# Designing a minibinder for Ligilactobacillus agilis dUTPase

Target, dUTPase from Ligilactobacillus agilis: MDITKMLTFARNYPLRPLVPSKTFSEKEQLAGQYVLVIYYLGQLMGSIQANQAALQAYCNALQAFLQIANERKWTYKMLVDDELLAQIEQKWASQSLNTVYLILEQQLNKSYFENNQAAFVHAWHIFLKFGLVDLGFTAGEIEAQYLQA

Starting binder: GTFRINSPRARRALRRLLRRARREDISAHAVFLLERSIDSGRISTEDIQELELQIDPAVPDEDIEILKEFARSQ

This is the structural model for those sequences.
Amino acid sequence: MDITKMLTFARNYPLRPLVPSKTFSEKEQLAGQYVLVIYYLGQLMGSIQANQAALQAYCNALQAFLQIANERKWTYKMLVDDELLAQIEQKWASQSLNTVYLILEQQLNKSYFENNQAAFVHAWHIFLKFGLVDLGFTAGEIEAQYLQA
Amino acid sequence: GTFRINSPRARRALRRLLRRARREDISAHAVFLLERSIDSGRISTEDIQELELQIDPAVPDEDIEILKEFARSQ
């Protein structure tokens, strides 16, 4: 999965915030980006339940993650190599997708409120595992769908 | 369901995980799960999966693997 290409795509064709910033502050813009990730994770949960196109919802959430990484200059920590994929793909499928969502929110909130890179990277890894193991997408399917825009 | 932790190897893995979770400030919820499992002497597959997420699923973890092996043997 070519994260560098996907980061460039997100820079060129950004998803817009749900609530536009009334001030032109970096903090307000960043808050909007974190809300956007949480929003698309919620839509992903709804897509699974409704038998809708969960892969597209997953790719929207993925782009929202990468937009934060671009904004915060944490892009190096988003890279996915074969060793990372092997570690993630060996993990047990979650019995509770609701718990996965709640832990993602926990780490994302910690990341925003504490300016915490490690919490963001942790949320990113949970998100990758969620797609590759719990939802059963392949890295190739994710990349192809993401770049199709 | 929960399993009685009748394996000394699994109990040692839990104690090592708890020491690390406290030392590294991984998450208050991870500490809670580990303390509860040690105090009750019981653990579930759900608890192990949640610990794996709370510790980071991209990182290899020998103690998590010991708990998984224990759970599989049940």

All structures and effects described here are computed predictions that no experiment has verified.

## Trial 1

Q: If I introduce P57Q into the starting binder, our first incumbent, does predicted binding go down?

A: Yes, it drops sharply. The binder's loop residue P57 rests against target H125, I126 and K129, but with glutamine the model cannot place the binder reliably. Proline probably supplies both a compact nonpolar surface and a stiff loop. P57 stays.

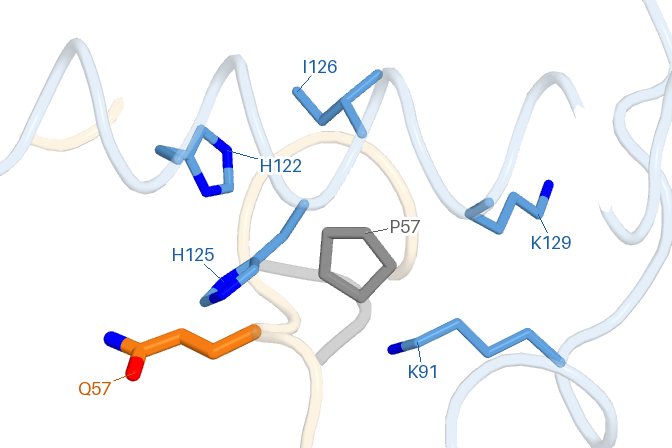
P57Q beside target H125, I126 and K129, with the old side chain gray, the new one orange and target residues blue. In every panel, a dashed line is a polar contact in that particular model; the description keeps to bonds found in a majority of the models.

## Trial 2

Q: After L53A/P60G/R72S, is the binder predicted to bind more or less avidly?

A: Apparently neither, so the incumbent stands. In helix 3, A53 gives up leucine's contact with target I103, while G60 in the loop only grazes target Q87. Position 72 hardly reaches target W92 in either form. New bonds from binder D25 and I26 to target K110 and Q107 may offset the losses.

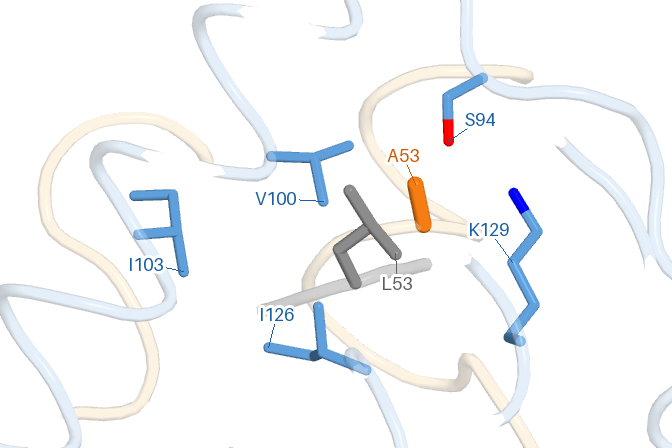
L53A with target V100, I103 and I126.

## Trial 3

Q: Is D56E/V59L/K68R likely to strengthen binding?

A: No, it probably weakens it, and the changes are dropped. The binder's loop residue D56 hydrogen-bonds to target H122 and H125, and the longer glutamate abandons both for a backbone bond to target K91. L59 adds contact with target L84, and R68 still lies against W92. Losing the histidines is a plausible cause, though no change is tested alone.

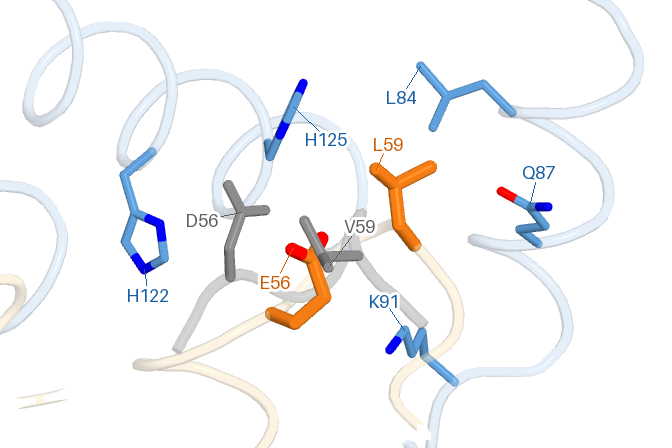
D56E and V59L with target L84, K91, H122 and H125.

## Trial 4

Q: So if I introduce R72E, does predicted binding go down?

A: No, it goes up, and this design becomes the incumbent. In helix 4, arginine only brushes target W92, whereas glutamate settles against it and forms a hydrogen bond, presumably accepting the indole NH. That seems to outweigh the loss of backbone bonds from binder D56 and V59 to target H122 and K91.

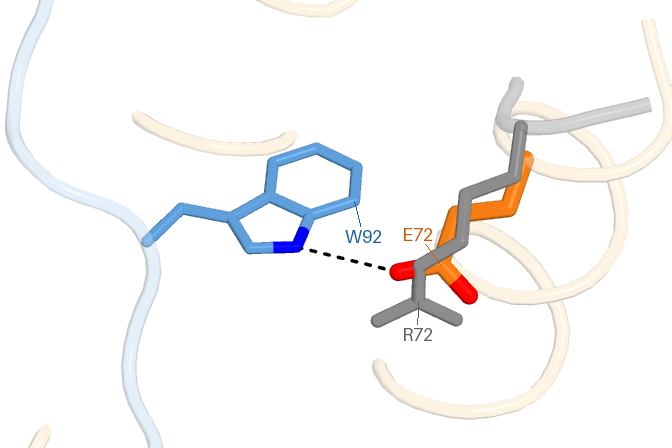
R72E beside target W92.

## Trial 5

Q: After Q54W/K68Y/E72R, is binding expected to be more or less avid?

A: Apparently neither; it looks unchanged, and the incumbent remains. W54 in helix 3 trades a hydrogen bond to target Q106 for contact with both I103 and Q106. Y68 removes a positive charge near target K91, but R72 forfeits the hydrogen bond to W92. Gains and losses may cancel.

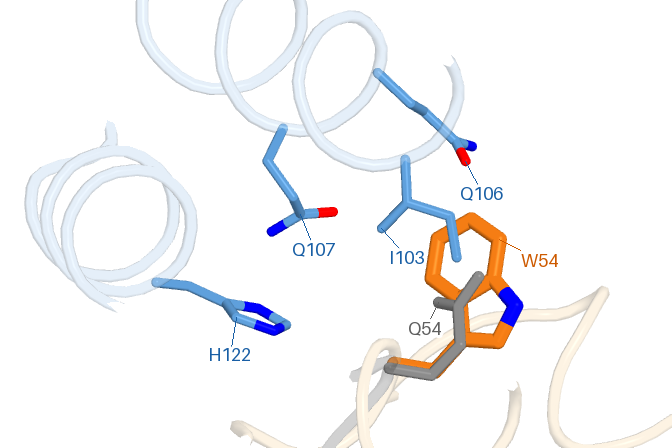
Q54W with target I103 and Q106.

## Trial 6

Q: Is I48K likely to strengthen binding?

A: No, it probably weakens it greatly. I48 in helix 3 lies against target W92, and with lysine no dependable bound arrangement emerges. A charged, flexible side chain may be a poor fit where the binder's helix meets this aromatic ring. I48 is kept.

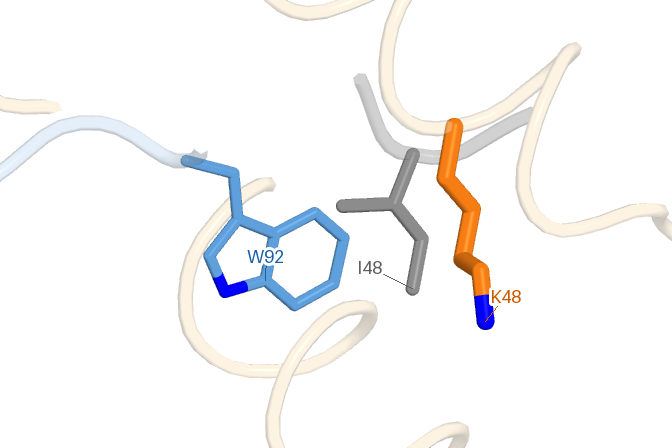
I48K beside target W92.

## Trial 7

Q: If I introduce E46V/L53F/I55L, does predicted binding go down?

A: Yes, steeply, so the incumbent stays. L53 nestles among target V100, I103 and I126. Phenylalanine trades I126 for S94 and K129, while binder Q54 loses contact with I103 and P57 with K129. V46 still touches target Q95, and position 55 remains marginal. The larger ring may displace its neighbours, though the other changes could contribute.

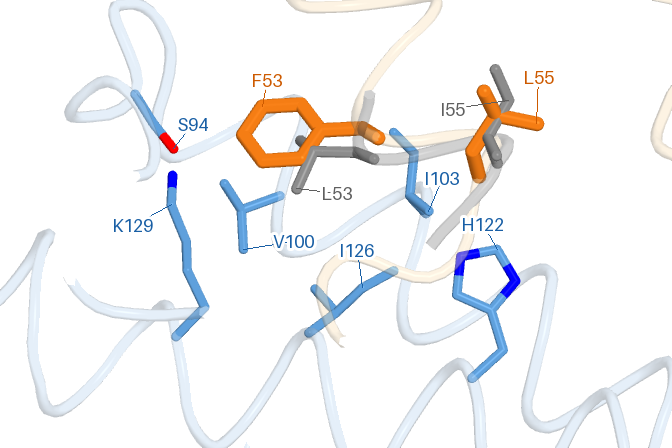
L53F and I55L with target V100, I103, H122 and I126.

## Trial 8

Q: After E50D/A58P/K68R, is the binder predicted to bind more or less avidly?

A: Far less avidly, it seems, and nothing carries forward. In the incumbent, E50 touches target T99, A58 fits against I88 and H125, and K68 meets W92. The variant has no trustworthy placement, so its contacts cannot identify a cause. A second proline directly after P57 could distort the binder's loop.

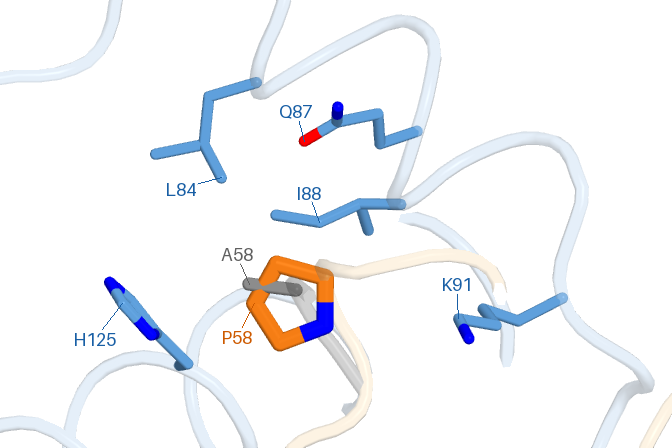
A58P with target L84, I88 and H125.

## Trial 9

Q: Is E52N/L53R/I55V likely to strengthen binding?

A: No, it probably weakens it severely, and the incumbent holds. The model finds no convincing complex. Asparagine removes the charge behind E52's salt bridge to target K91, and arginine brings a charge to the nonpolar patch of target V100, I103 and I126. Either could be costly, while position 55 has little contact to lose.

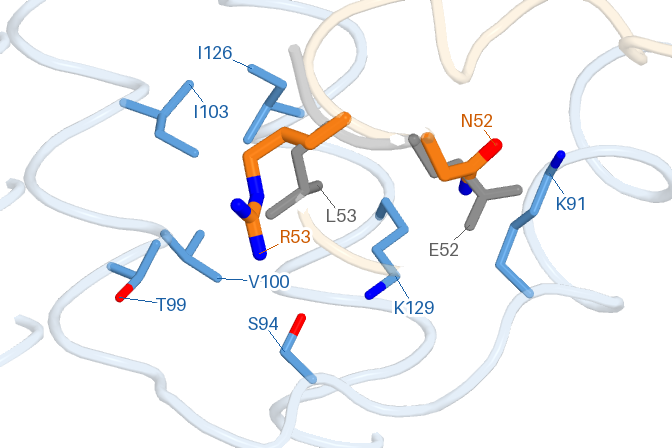
L53R and E52N, overlaid on the incumbent's pose, with target K91, V100, I103 and I126.

## Trial 10

Q: So if I introduce Q54W/V59I/K68L, does predicted binding go down?

A: No, it rises, giving a new incumbent. W54 again covers target I103 and Q106, I59 makes a backbone hydrogen bond to target K91, and L68 keeps contact with W92 without a positive charge near K91. Unlike trial 5, this variant retains E72. The gain belongs to the set, and comes despite binder T45 and I48 slipping off W92.

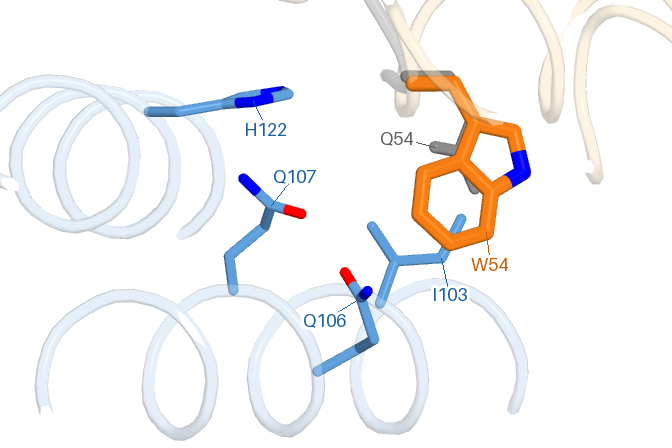
Q54W beside target I103 and Q106.

## Trial 11

Q: After F32R/I55F/L68K, is binding expected to be more or less avid?

A: More avidly bound, it seems, and this design takes over as incumbent. The restored K68 touches target W92 and now hydrogen-bonds to the backbone of Q90. Binder T45, I48 and Q49 return to W92, although E52 loses its salt bridge to target K91. Neither R32 in helix 2 nor F55 holds a lasting target contact, so any contribution from them is presumably indirect.

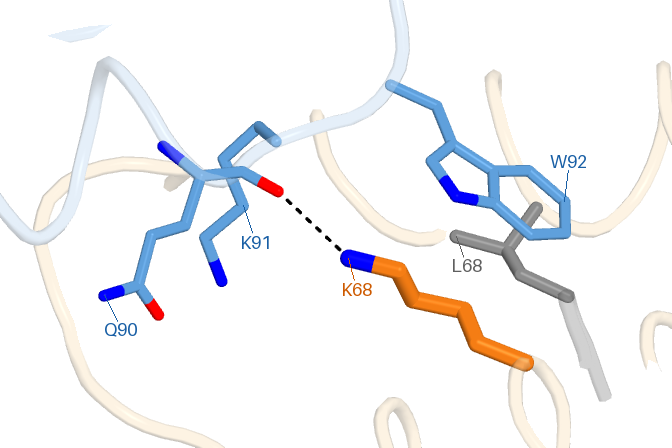
L68K with target Q90, K91 and W92.

## Trial 12

Q: Is E52D/D56I/P57Q likely to strengthen binding?

A: No, it probably weakens it substantially, and the set is discarded. D52 forms a salt bridge with target K91 but loses the hydrogen bond to W92's backbone. I56 gives up the bonds to target H122 and H125 and leans on H125, I126 and K129, where proline sat, while Q57 keeps only H125. As in trial 1, the loop seems to need its proline.

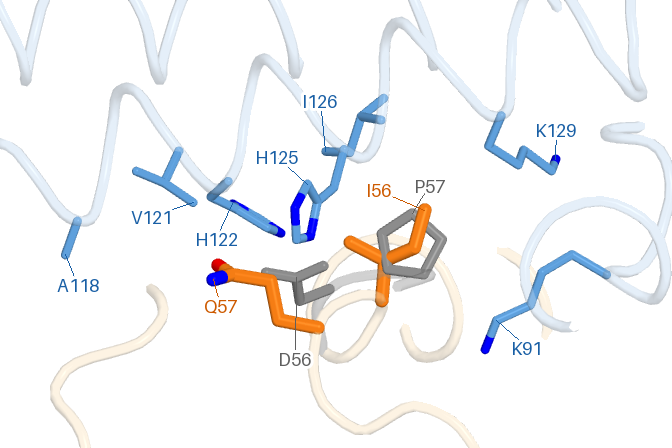
D56I and P57Q with target H122, H125, I126 and K129.

## Trial 13

Q: If I introduce E52D alone, does predicted binding go down?

A: Yes, it drops, so E52 stays. Aspartate gains a salt bridge to target K91 but no longer bonds to W92's backbone. Binder Q49 also loses a hydrogen bond to target Q95, and P57 leaves H125. The shorter side chain may shift the binder, at a cost the salt bridge cannot repay.

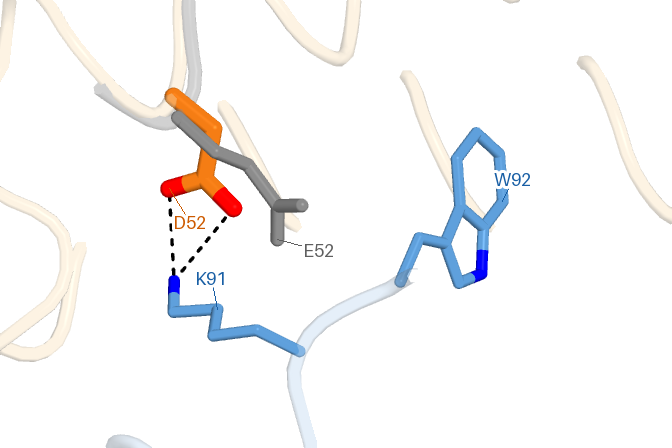
E52D beside target K91 and W92.

## Trial 14

Q: After P60R, is the binder predicted to bind more or less avidly?

A: Apparently neither, and the incumbent keeps P60. Arginine preserves the loop's contact with target Q87 and adds a backbone hydrogen bond to it, with no evident benefit. Together with the glycine in trial 2, this suggests a tolerant position.

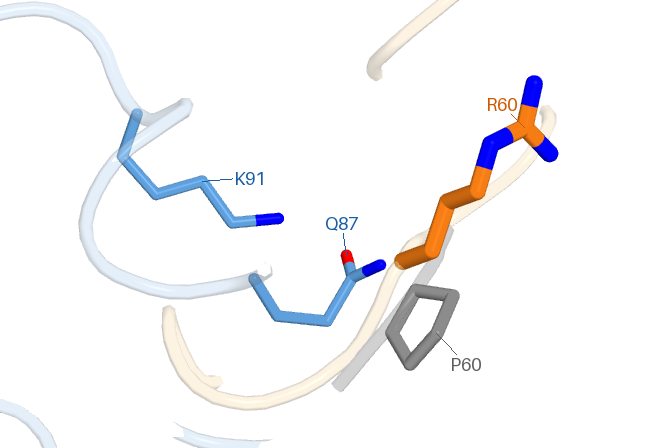
P60R with target Q87 and K91.

## Trial 15

Q: Is T45S/E52K/K68Y likely to strengthen binding?

A: No, it probably weakens it considerably, leaving the incumbent in place. S45, lacking threonine's methyl group, loses its hold on target W92. K52 and Y68 touch W92 but lose the hydrogen bonds to the target backbone at W92 and Q90, respectively. A new salt bridge from binder E65 to target K91 does not appear to compensate.

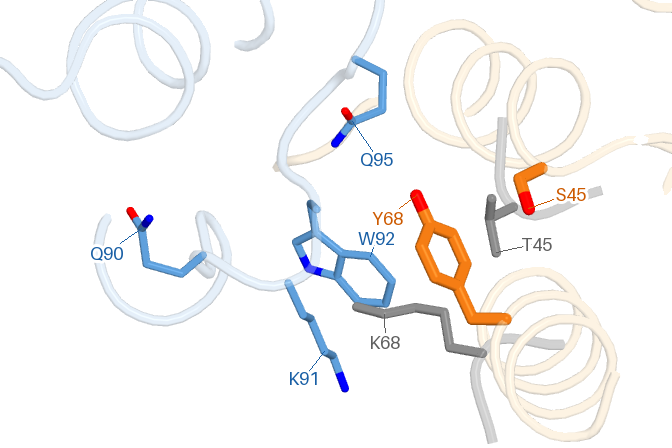
K68Y and T45S with target Q90, W92 and Q95.

## Trial 16

Q: So if I introduce only E52K, does predicted binding go down?

A: Yes, it falls sharply, and E52 is retained. Lysine still touches target K91 and bonds to W92's backbone, but it puts a positive charge near target K129. Binder L53 loses contact with K129, and A58 with L84. Repulsion is a likely cause, and this change could account for much of the drop in trial 15.

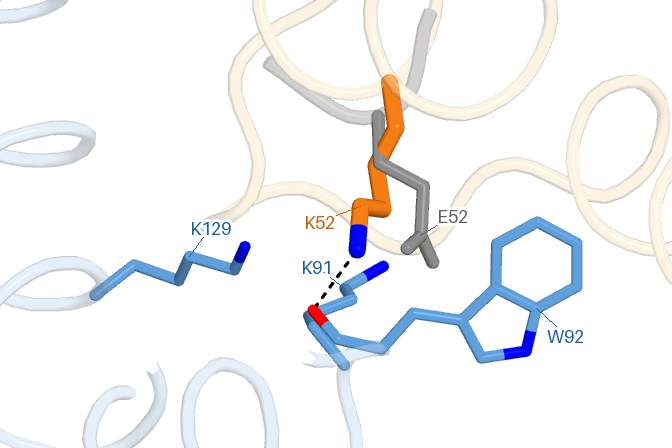
E52K with target K91, W92 and K129.

## Trial 17

Q: After D56H, is binding expected to be more or less avid?

A: Much less avid, it seems, so D56 stays. Aspartate lies against target H122 and H125, bonding to H122 through the backbone and also to H125. Histidine loses all of this and merely skims target K91. Glutamate and isoleucine also lost these bonds, which suggests that the site needs a short acidic side chain.

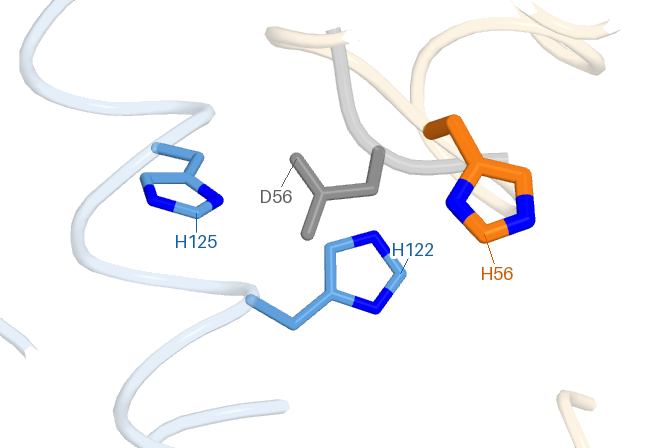
D56H beside target H122 and H125.

## What this target wants from a binder

The best design comes from trial 11. It carries F32R/Q54W/I55F/V59I/R72E and is predicted to bind far better than the start.

Final binder: GTFRINSPRARRALRRLLRRARREDISAHAVRLLERSIDSGRISTEDIQELELWFDPAIPDEDIEILKEFAESQ

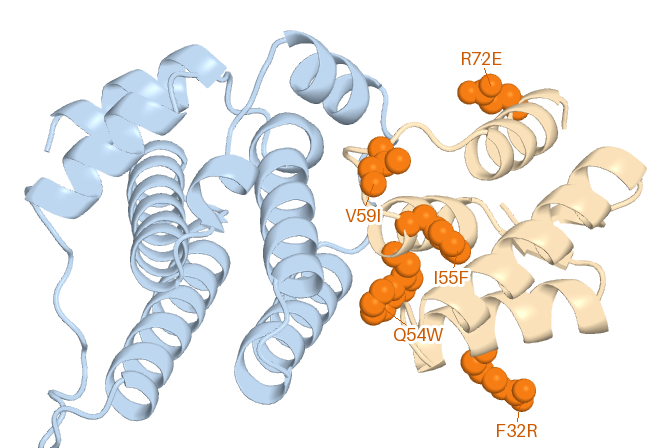
The whole final complex, with the target pale blue, the binder pale orange and side chains that differ from the start as orange spheres.

The predictions favor surrounding target W92 with binder T45, I48, Q49, K68 and E72. A nonpolar side chain suits position 48, and glutamate at 72 is the only change that helps when tested alone. Position 52, beside target K91 and near K129, prefers glutamate's length and negative charge.

They also favor a medium-sized nonpolar residue such as L53 against target V100, I103 and I126, although alanine is tolerated in one combination. W54 fits over target I103 and Q106, but its own benefit is never isolated. In the loop, the preference is for D56 at the target's H122 and H125, rigid P57 against H125, I126 and K129, and probably a small A58 near L84 and I88. Position 60 leaves room for variation.

The predictions argue against lysine at 48 or 52, shortening E52, and replacing D56 or P57. Less certainly, they disfavor phenylalanine or arginine at 53 and proline at 58. An added salt bridge or hydrogen bond is not enough to improve predicted binding, especially if the surrounding contacts loosen.